Designing a minibinder against an Aureibaculum nuclear transport factor 2 family protein

This site on a nuclear transport factor 2 family protein from Aureibaculum mixes greasy side chains with amides, hydroxyls and charges. A binder has to cover the nonpolar surface without stranding polar groups away from both water and a hydrogen-bond partner. All structures and outcomes here are predicted by computation, not measured.

Target sequence: MSQMTFAQSNDELEIKEVIDVFFEGLHAGDTLKIKETVGGKVIMQSVNNSGLKSVIFSDFLKNIASINPETTKIKEKIISLNIKSDGVMANAWAPYEFYINSEFSHCGINSFQLIKIEGNWKIIYIIDTRRKDNCN

Starting 77-residue minibinder: QADDDDSAASLFRLINKAALLIKKSKDPALKAIFQRHYREFYDELLYASSDEDDPFIRGARAFLLRLIELLEAEQRQ

Modelled complex:
Amino acid sequence: MSQMTFAQSNDELEIKEVIDVFFEGLHAGDTLKIKETVGGKVIMQSVNNSGLKSVIFSDFLKNIASINPETTKIKEKIISLNIKSDGVMANAWAPYEFYINSEFSHCGINSFQLIKIEGNWKIIYIIDTRRKDNCN
Amino acid sequence: QADDDDSAASLFRLINKAALLIKKSKDPALKAIFQRHYREFYDELLYASSDEDDPFIRGARAFLLRLIELLEAEQRQ
Repeated sequence: MSQMTFAQSNDELEIKEVIDVFFEGLHAGDTLKIKETVGGKVIMQSVNNSGLKSVIFSDFLKNIASINPETTKIKEKIISLNIKSDGVMANAWAPYEFYINSEFSHCGINSFQLIKIEGNWKIIYIIDTRRKDNCN
Repeated sequence: QADDDDSAASLFRLINKAALLIKKSKDPALKAIFQRHYREFYDELLYASSDEDDPFIRGARAFLLRLIELLEAEQRQ
């Protein structure tokens, strides 16, 4: 029975690593690193009081690659990360604060869905909320 | 109207150009104007949908083009 507990712990650590690598790629403008963390046709969305907005993943990568590191540094600070897994599927709940050149821009929640593909966890869905106040 | 070259990538190129010119500028008013708005531009553009018509994107383009014109004029003097 202790093996089941260790297997669940390993999944959470692996999922945390995938999410960490995603944000490392985001912060470095490293689109190859970002692509390594996603699988299939990843869906990206954002929601606020005006409704739901879909982000085409290839557009997201182009936008990240367009950041000039000589003038602009982005940082998504993850406040906490709560993961639930079920063997081949998982989700993660991650409150965050977003900074541009060390100045606060917005905050919200990232919600991730992941699946296990050929033994590797991959992000297939990201939805976030964005707001200027009532941060975590 | 026919074609729309106002992709997020093209606006990022304008922002990047303005940011580099701002670093060289000696005009504190132009620097302050850029600083007030650039975070807003990045925040809106990083998650922009390529298939939406967005008045903020159109306004940002006009603003950035005018700002670049002023910066280039300063630096030619």

Each step mutates the template, meaning the best design so far. Mutations are always in the binder, which meets the target through its first two helices and the loop after them.

Step 1. A8->V + A19->D + E52->Y. In helix 1, A8 grazes target N63 and A19 rests on target T71, while loop residue E52 has no lasting partner. The mutations likely leave the binder neither much tighter nor much looser. D19 adds a hydrogen bond to target T71, and binder D6 pairs with target K62. Such polar contacts may only repay the cost of displacing water. The template stays.

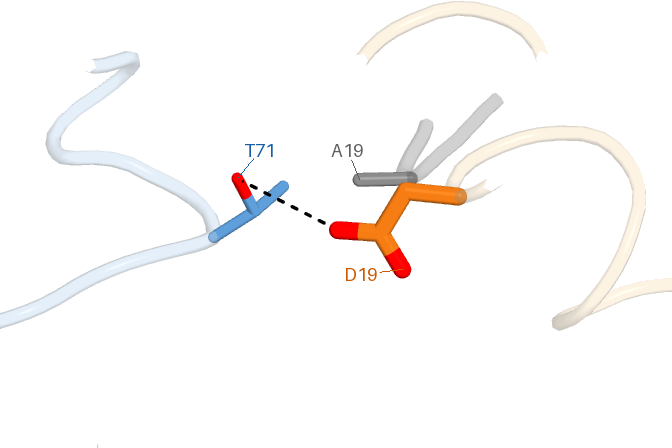
A19->D beside target T71, with the old side chain gray, the new one orange and the target's residues blue. Each close-up shows one of several predicted models, with close polar atoms joined by dashes; the description keeps to bonds found in a majority of the models.

Step 2. A9->Q + F12->H. Both sit in helix 1 facing target N63 and S66, which A9 brushes and F12 leans on. Predicted affinity is roughly preserved. Both new side chains hydrogen-bond to target N63, but binder Y42 loses its bond to target T72, so gains and losses may cancel. Neither mutation is kept.

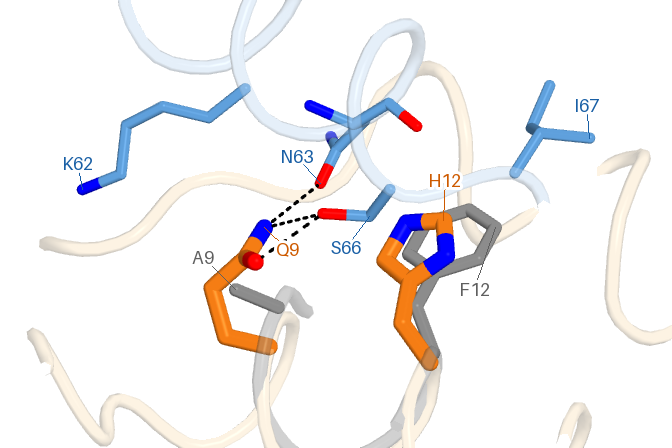
F12->H and A9->Q with target K62, N63, S66 and I67.

Step 3. Y38->L + D43->V + L46->I. In helix 2, Y38 touches target I100 and N101. D43 bonds to target S105, H106, R130 and K132, and L46 lies against target N63, I67 and F98. The modelled effect on binding is about null, and the template stands. L38 nearly loses contact, V43 meets target H106 and R130, and I46 shifts to target F60 and I74. New packing perhaps offsets the lost polar bonds.

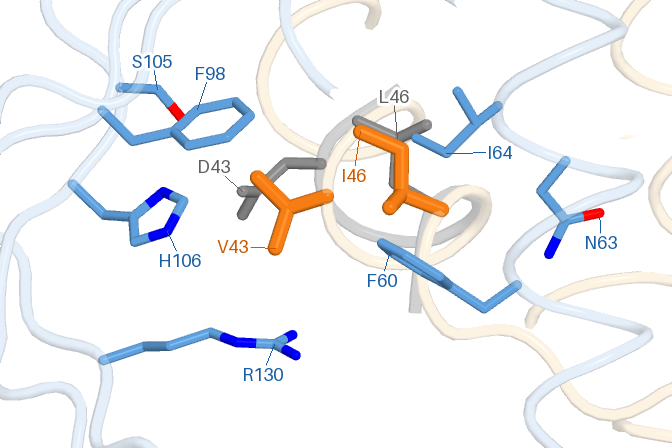
L46->I and D43->V with target F60, N63, F98, H106 and R130.

Step 4. E44->D + L45->E + A48->L. Near the end of helix 2, L45 makes a backbone hydrogen bond with target N63, while E44 and A48 skim target K53. Introduced into the template, these mutations produce a predicted loss in binding and are dropped. The binder can no longer be placed reliably, so contacts cannot explain the loss.

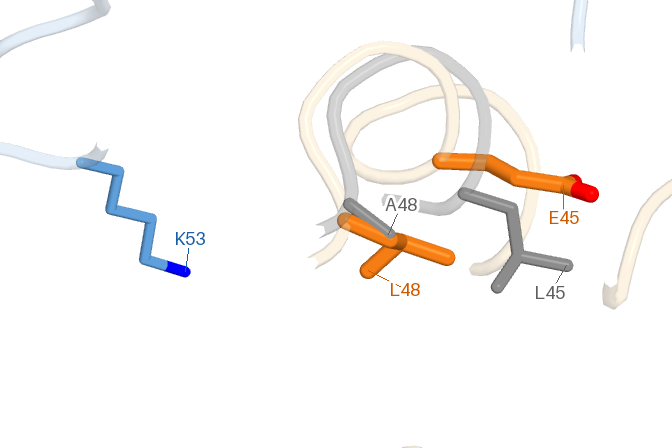
A48->L and L45->E with target K53.

Step 5. F12->Y + E44->D + L46->K. F12 and L46 both press against target N63, L46 also reaches target I67 and F98, and E44 hardly participates. Predicted binding moves downward, leaving the template unchanged. No dependable bound arrangement emerges. A lysine charge among nonpolar residues is a plausible cause, though it is not tested alone.

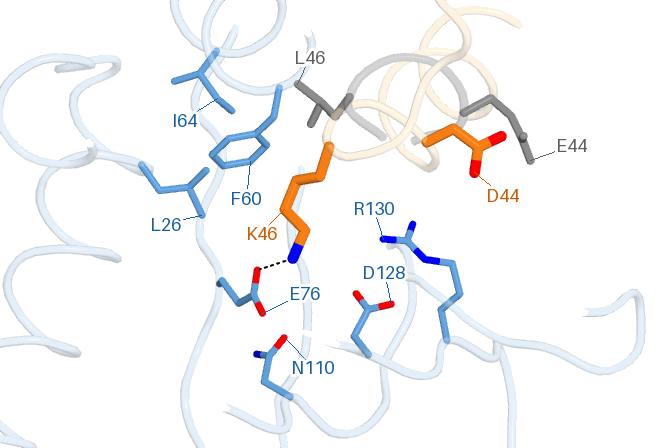
L46->K and E44->D with target residues including F60, I64, E76 and R130.

Step 6. S50->N. This loop serine hydrogen-bonds to target D59. The mutant is expected to bind about as tightly as the template and is not kept. N50 retains the backbone bond and trades the other hydrogen bond for packing on the same aspartate, apparently an even exchange.

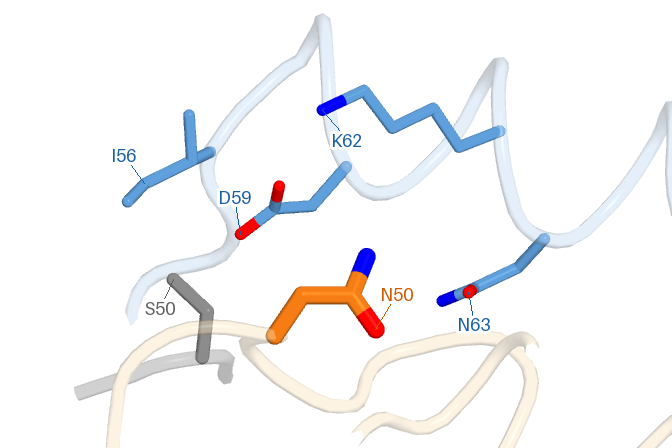
S50->N with target I56, D59, K62 and N63.

Step 7. F12->N. The phenylalanine ring covers target N63 and S66. With asparagine there, computed affinity slips, so the template keeps F12. The bound position is too uncertain to read contacts from, but a small amide probably covers the target helix less well than a ring does.

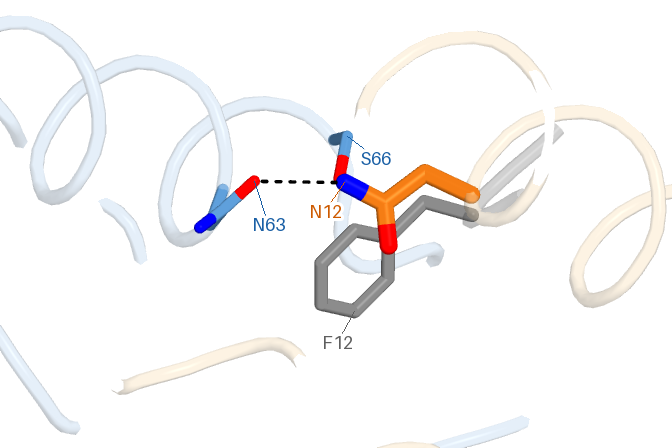
F12->N with target N63 and S66.

Step 8. F12->Y + L20->K + E52->H. In helix 1, F12 meets target N63 and S66 and L20 meets target T71, while E52 is unengaged. The predicted effect is unfavorable, and the set is discarded. There is no trustworthy complex to inspect. Tyrosine at 12 is shared with step 5, but its companions could be responsible each time.

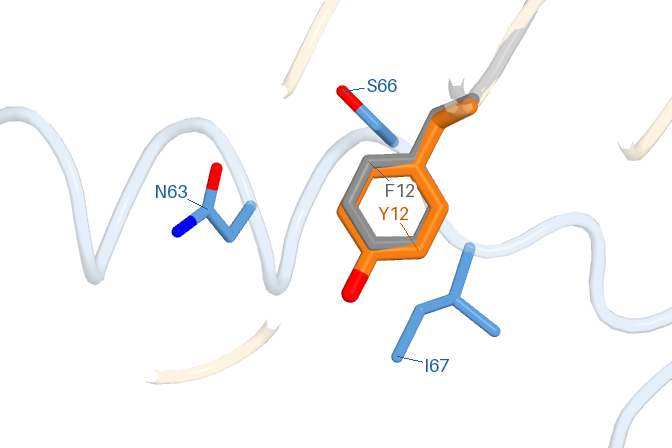
F12->Y with target N63, S66 and I67.

Step 9. L46->S. The leucine nestles among target N63, I67 and F98. Serine produces a loss in modelled binding and is rejected. The binder finds no convincing placement. Because this mutation comes alone, it suggests that position 46 needs nonpolar bulk.

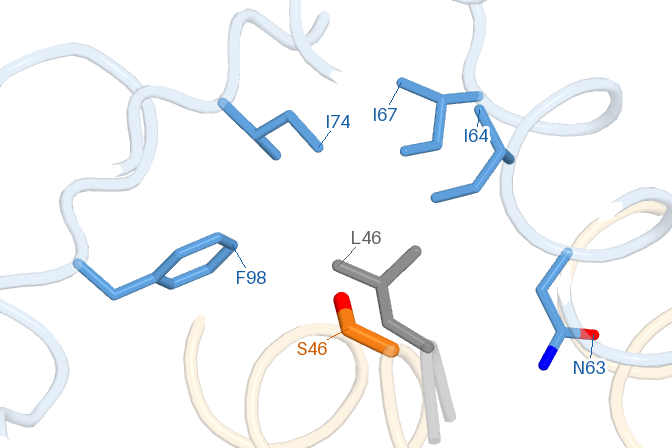
L46->S with target N63, I64, I67, I74 and F98.

Step 10. F12->I. The template's ring lies across target N63 and S66. The direction of predicted binding is upward, and this mutant becomes the template. I12 keeps both contacts and adds target I67, while binder A9 and S49 gain hydrogen bonds to target N63 and I56, respectively. A branched aliphatic group may fit this helix better than a ring or an amide.

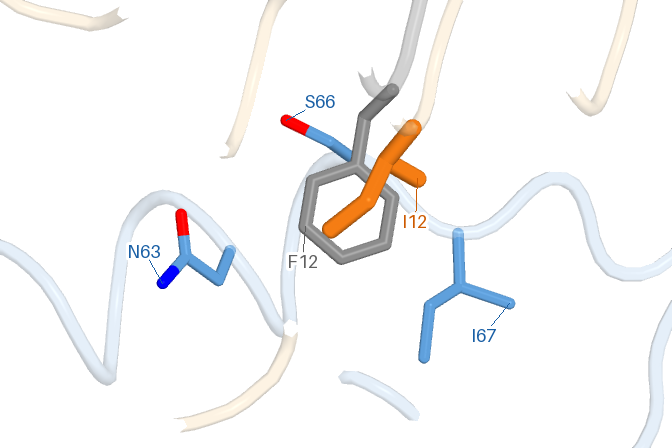
F12->I with target N63, S66 and I67.

Step 11. K23->Q. This helix 1 lysine hydrogen-bonds to the backbone of target E70. Glutamine likely makes the binder no tighter or looser to speak of, so K23 stays. Q23 only grazes target E70 and T71, which suggests that the lost bond is worth little.

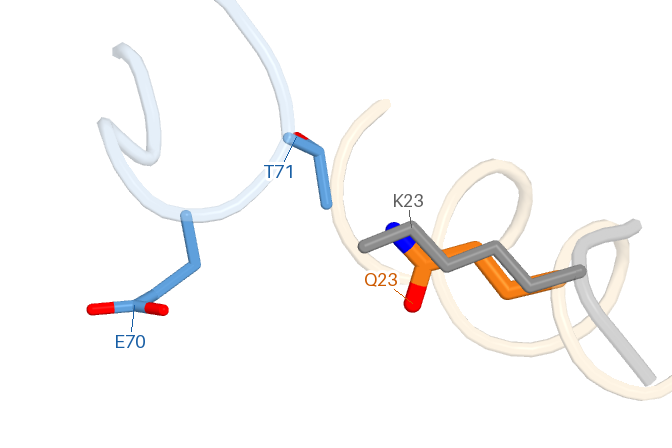
K23->Q with target E70 and T71.

Step 12. Y47->F. At the end of helix 2, the tyrosine contacts target M44, F60 and R130. Predicted affinity climbs, and F47 joins the template. The ring still sits against target F60 and R130, and the hydrogen bond to target D59 passes from binder S50 to S49. Removing the hydroxyl may spare the cost of burying a polar group.

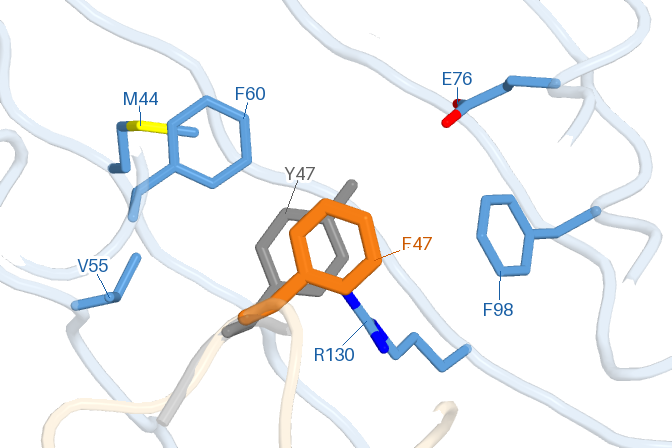
Y47->F with target M44, V55, F60, E76, F98 and R130.

Step 13. A19->M + D43->V. A19 touches target T71, while D43 hydrogen-bonds to target S105 and H106 and forms a salt bridge with target K132. The computed effect is favorable, and both are carried forward. M19 stays on target T71, and V43 packs against target F98, H106 and R130. Nonpolar contact may serve better here than a charge that must shed water. However, valine brings no net gain in step 3's combination, and neither mutation is tested alone.

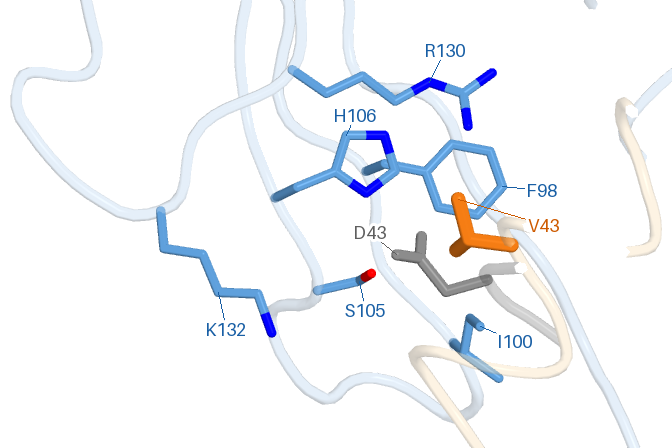
D43->V with target F98, I100, S105, H106, R130 and K132.

Step 14. K23->Q. In the present template, K23 has no persistent target contact. The mutation produces essentially no net change in predicted binding and is not adopted. Q23 also finds no partner, as fits a position at the rim of the interface.

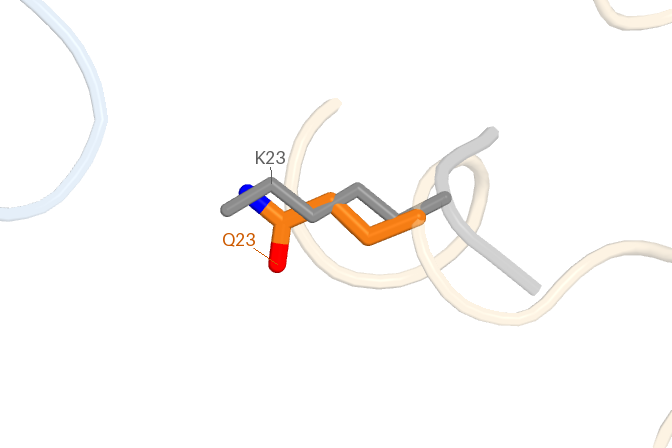
K23->Q, with no target residue near enough to draw.

Step 15. A9->V. The alanine sits against target K62 and makes a backbone hydrogen bond with target N63. Modelled binding heads downward, so A9 remains. V9 keeps the first contact but loses the second, and binder R13 loses its bond to target S66. Branching near the backbone may push the helices apart, which would fit the tolerance of unbranched glutamine in step 2.

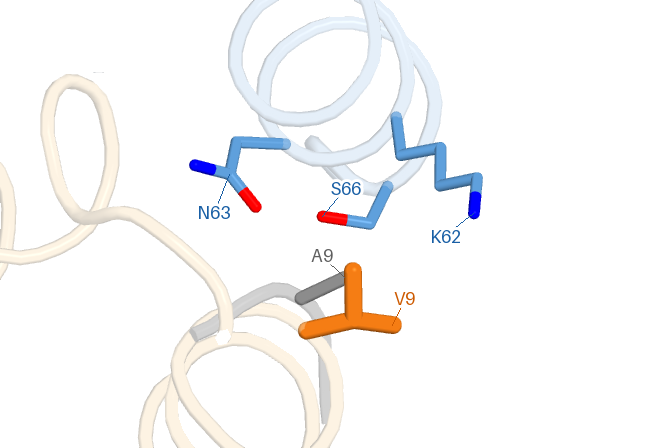
A9->V with target K62, N63 and S66.

Step 16. L46->F + A48->V. L46 is now surrounded by target N63, I64, I67 and I74, and both old residues make backbone hydrogen bonds with that asparagine. The pair is predicted to give a far looser binder and is dropped. Both bonds vanish, binder V43 leaves target F98, and binder F47 leaves target F60. Added bulk probably disturbs a close fit, though either mutation could be to blame.

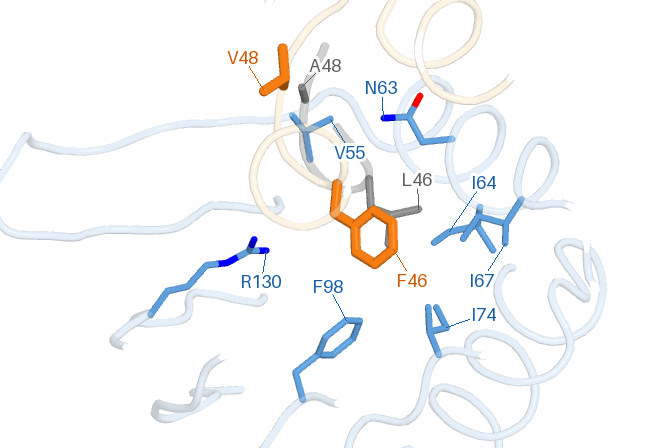
L46->F and A48->V with target residues including V55, N63, I64, I67 and F98.

Step 17. L11->R + K23->Q + S49->N. L11 and K23 in helix 1 have no stable partners, while loop residue S49 hydrogen-bonds to target D59 and the backbone of target I56. Predicted affinity rises, and all three enter the template. N49 bonds to the backbone of target S54 and I56 and packs against target V55 and I56, while binder E52 gains a salt bridge with target K53. R11 has no steady contact and Q23 alone is neutral in step 14, so the longer amide at 49 is the likeliest cause, though unproven.

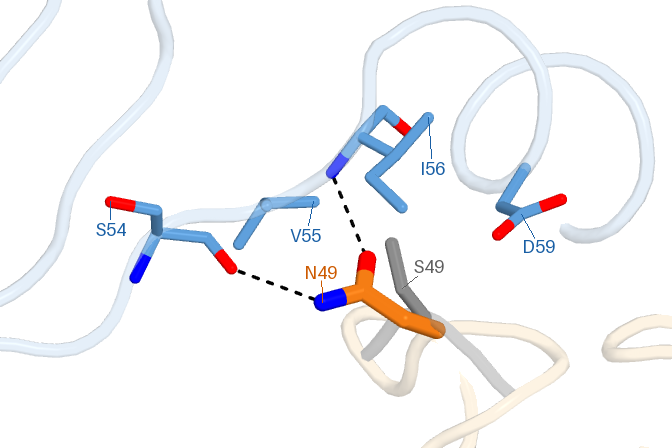
S49->N with target S54, V55, I56 and D59.

The best design carries L11->R + F12->I + A19->M + K23->Q + D43->V + Y47->F + S49->N. It is predicted to bind far better than the starting design, and its interface is modelled with confidence.

Final sequence: QADDDDSAASRIRLINKAMLLIQKSKDPALKAIFQRHYREFYVELLFANSDEDDPFIRGARAFLLRLIELLEAEQRQ

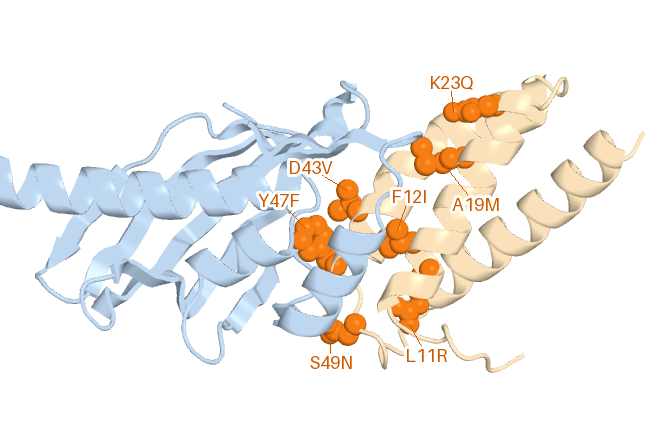
The final complex, with the target pale blue, the binder pale orange and side chains that differ from the start as orange spheres.

The predictions favor a snug nonpolar core on the binder: isoleucine at 12 against target N63 and S66, leucine at 46 against target I64 and I67, and phenylalanine at 47 against target F60 and R130. Valine at 43, methionine at 19 and asparagine at 49 are also favored, though only on evidence from combinations. Around this core, binder positions 9, 45, 46 and 48 make backbone hydrogen bonds with target N63, and alanine at 9 and 48 appears to allow that close approach. Binder R39, E40 and E52 supply salt bridges to target E103, K132 and K53, respectively.

The predictions argue against small polar residues at 12 or 46, valine at 9, and enlarging 46 and 48 together. Charges at 20, 45 or 46 and tyrosine at 12 are suspect, having appeared only in unfavorable combinations. Extra hydrogen bonds alone do not reliably improve predicted binding at this site.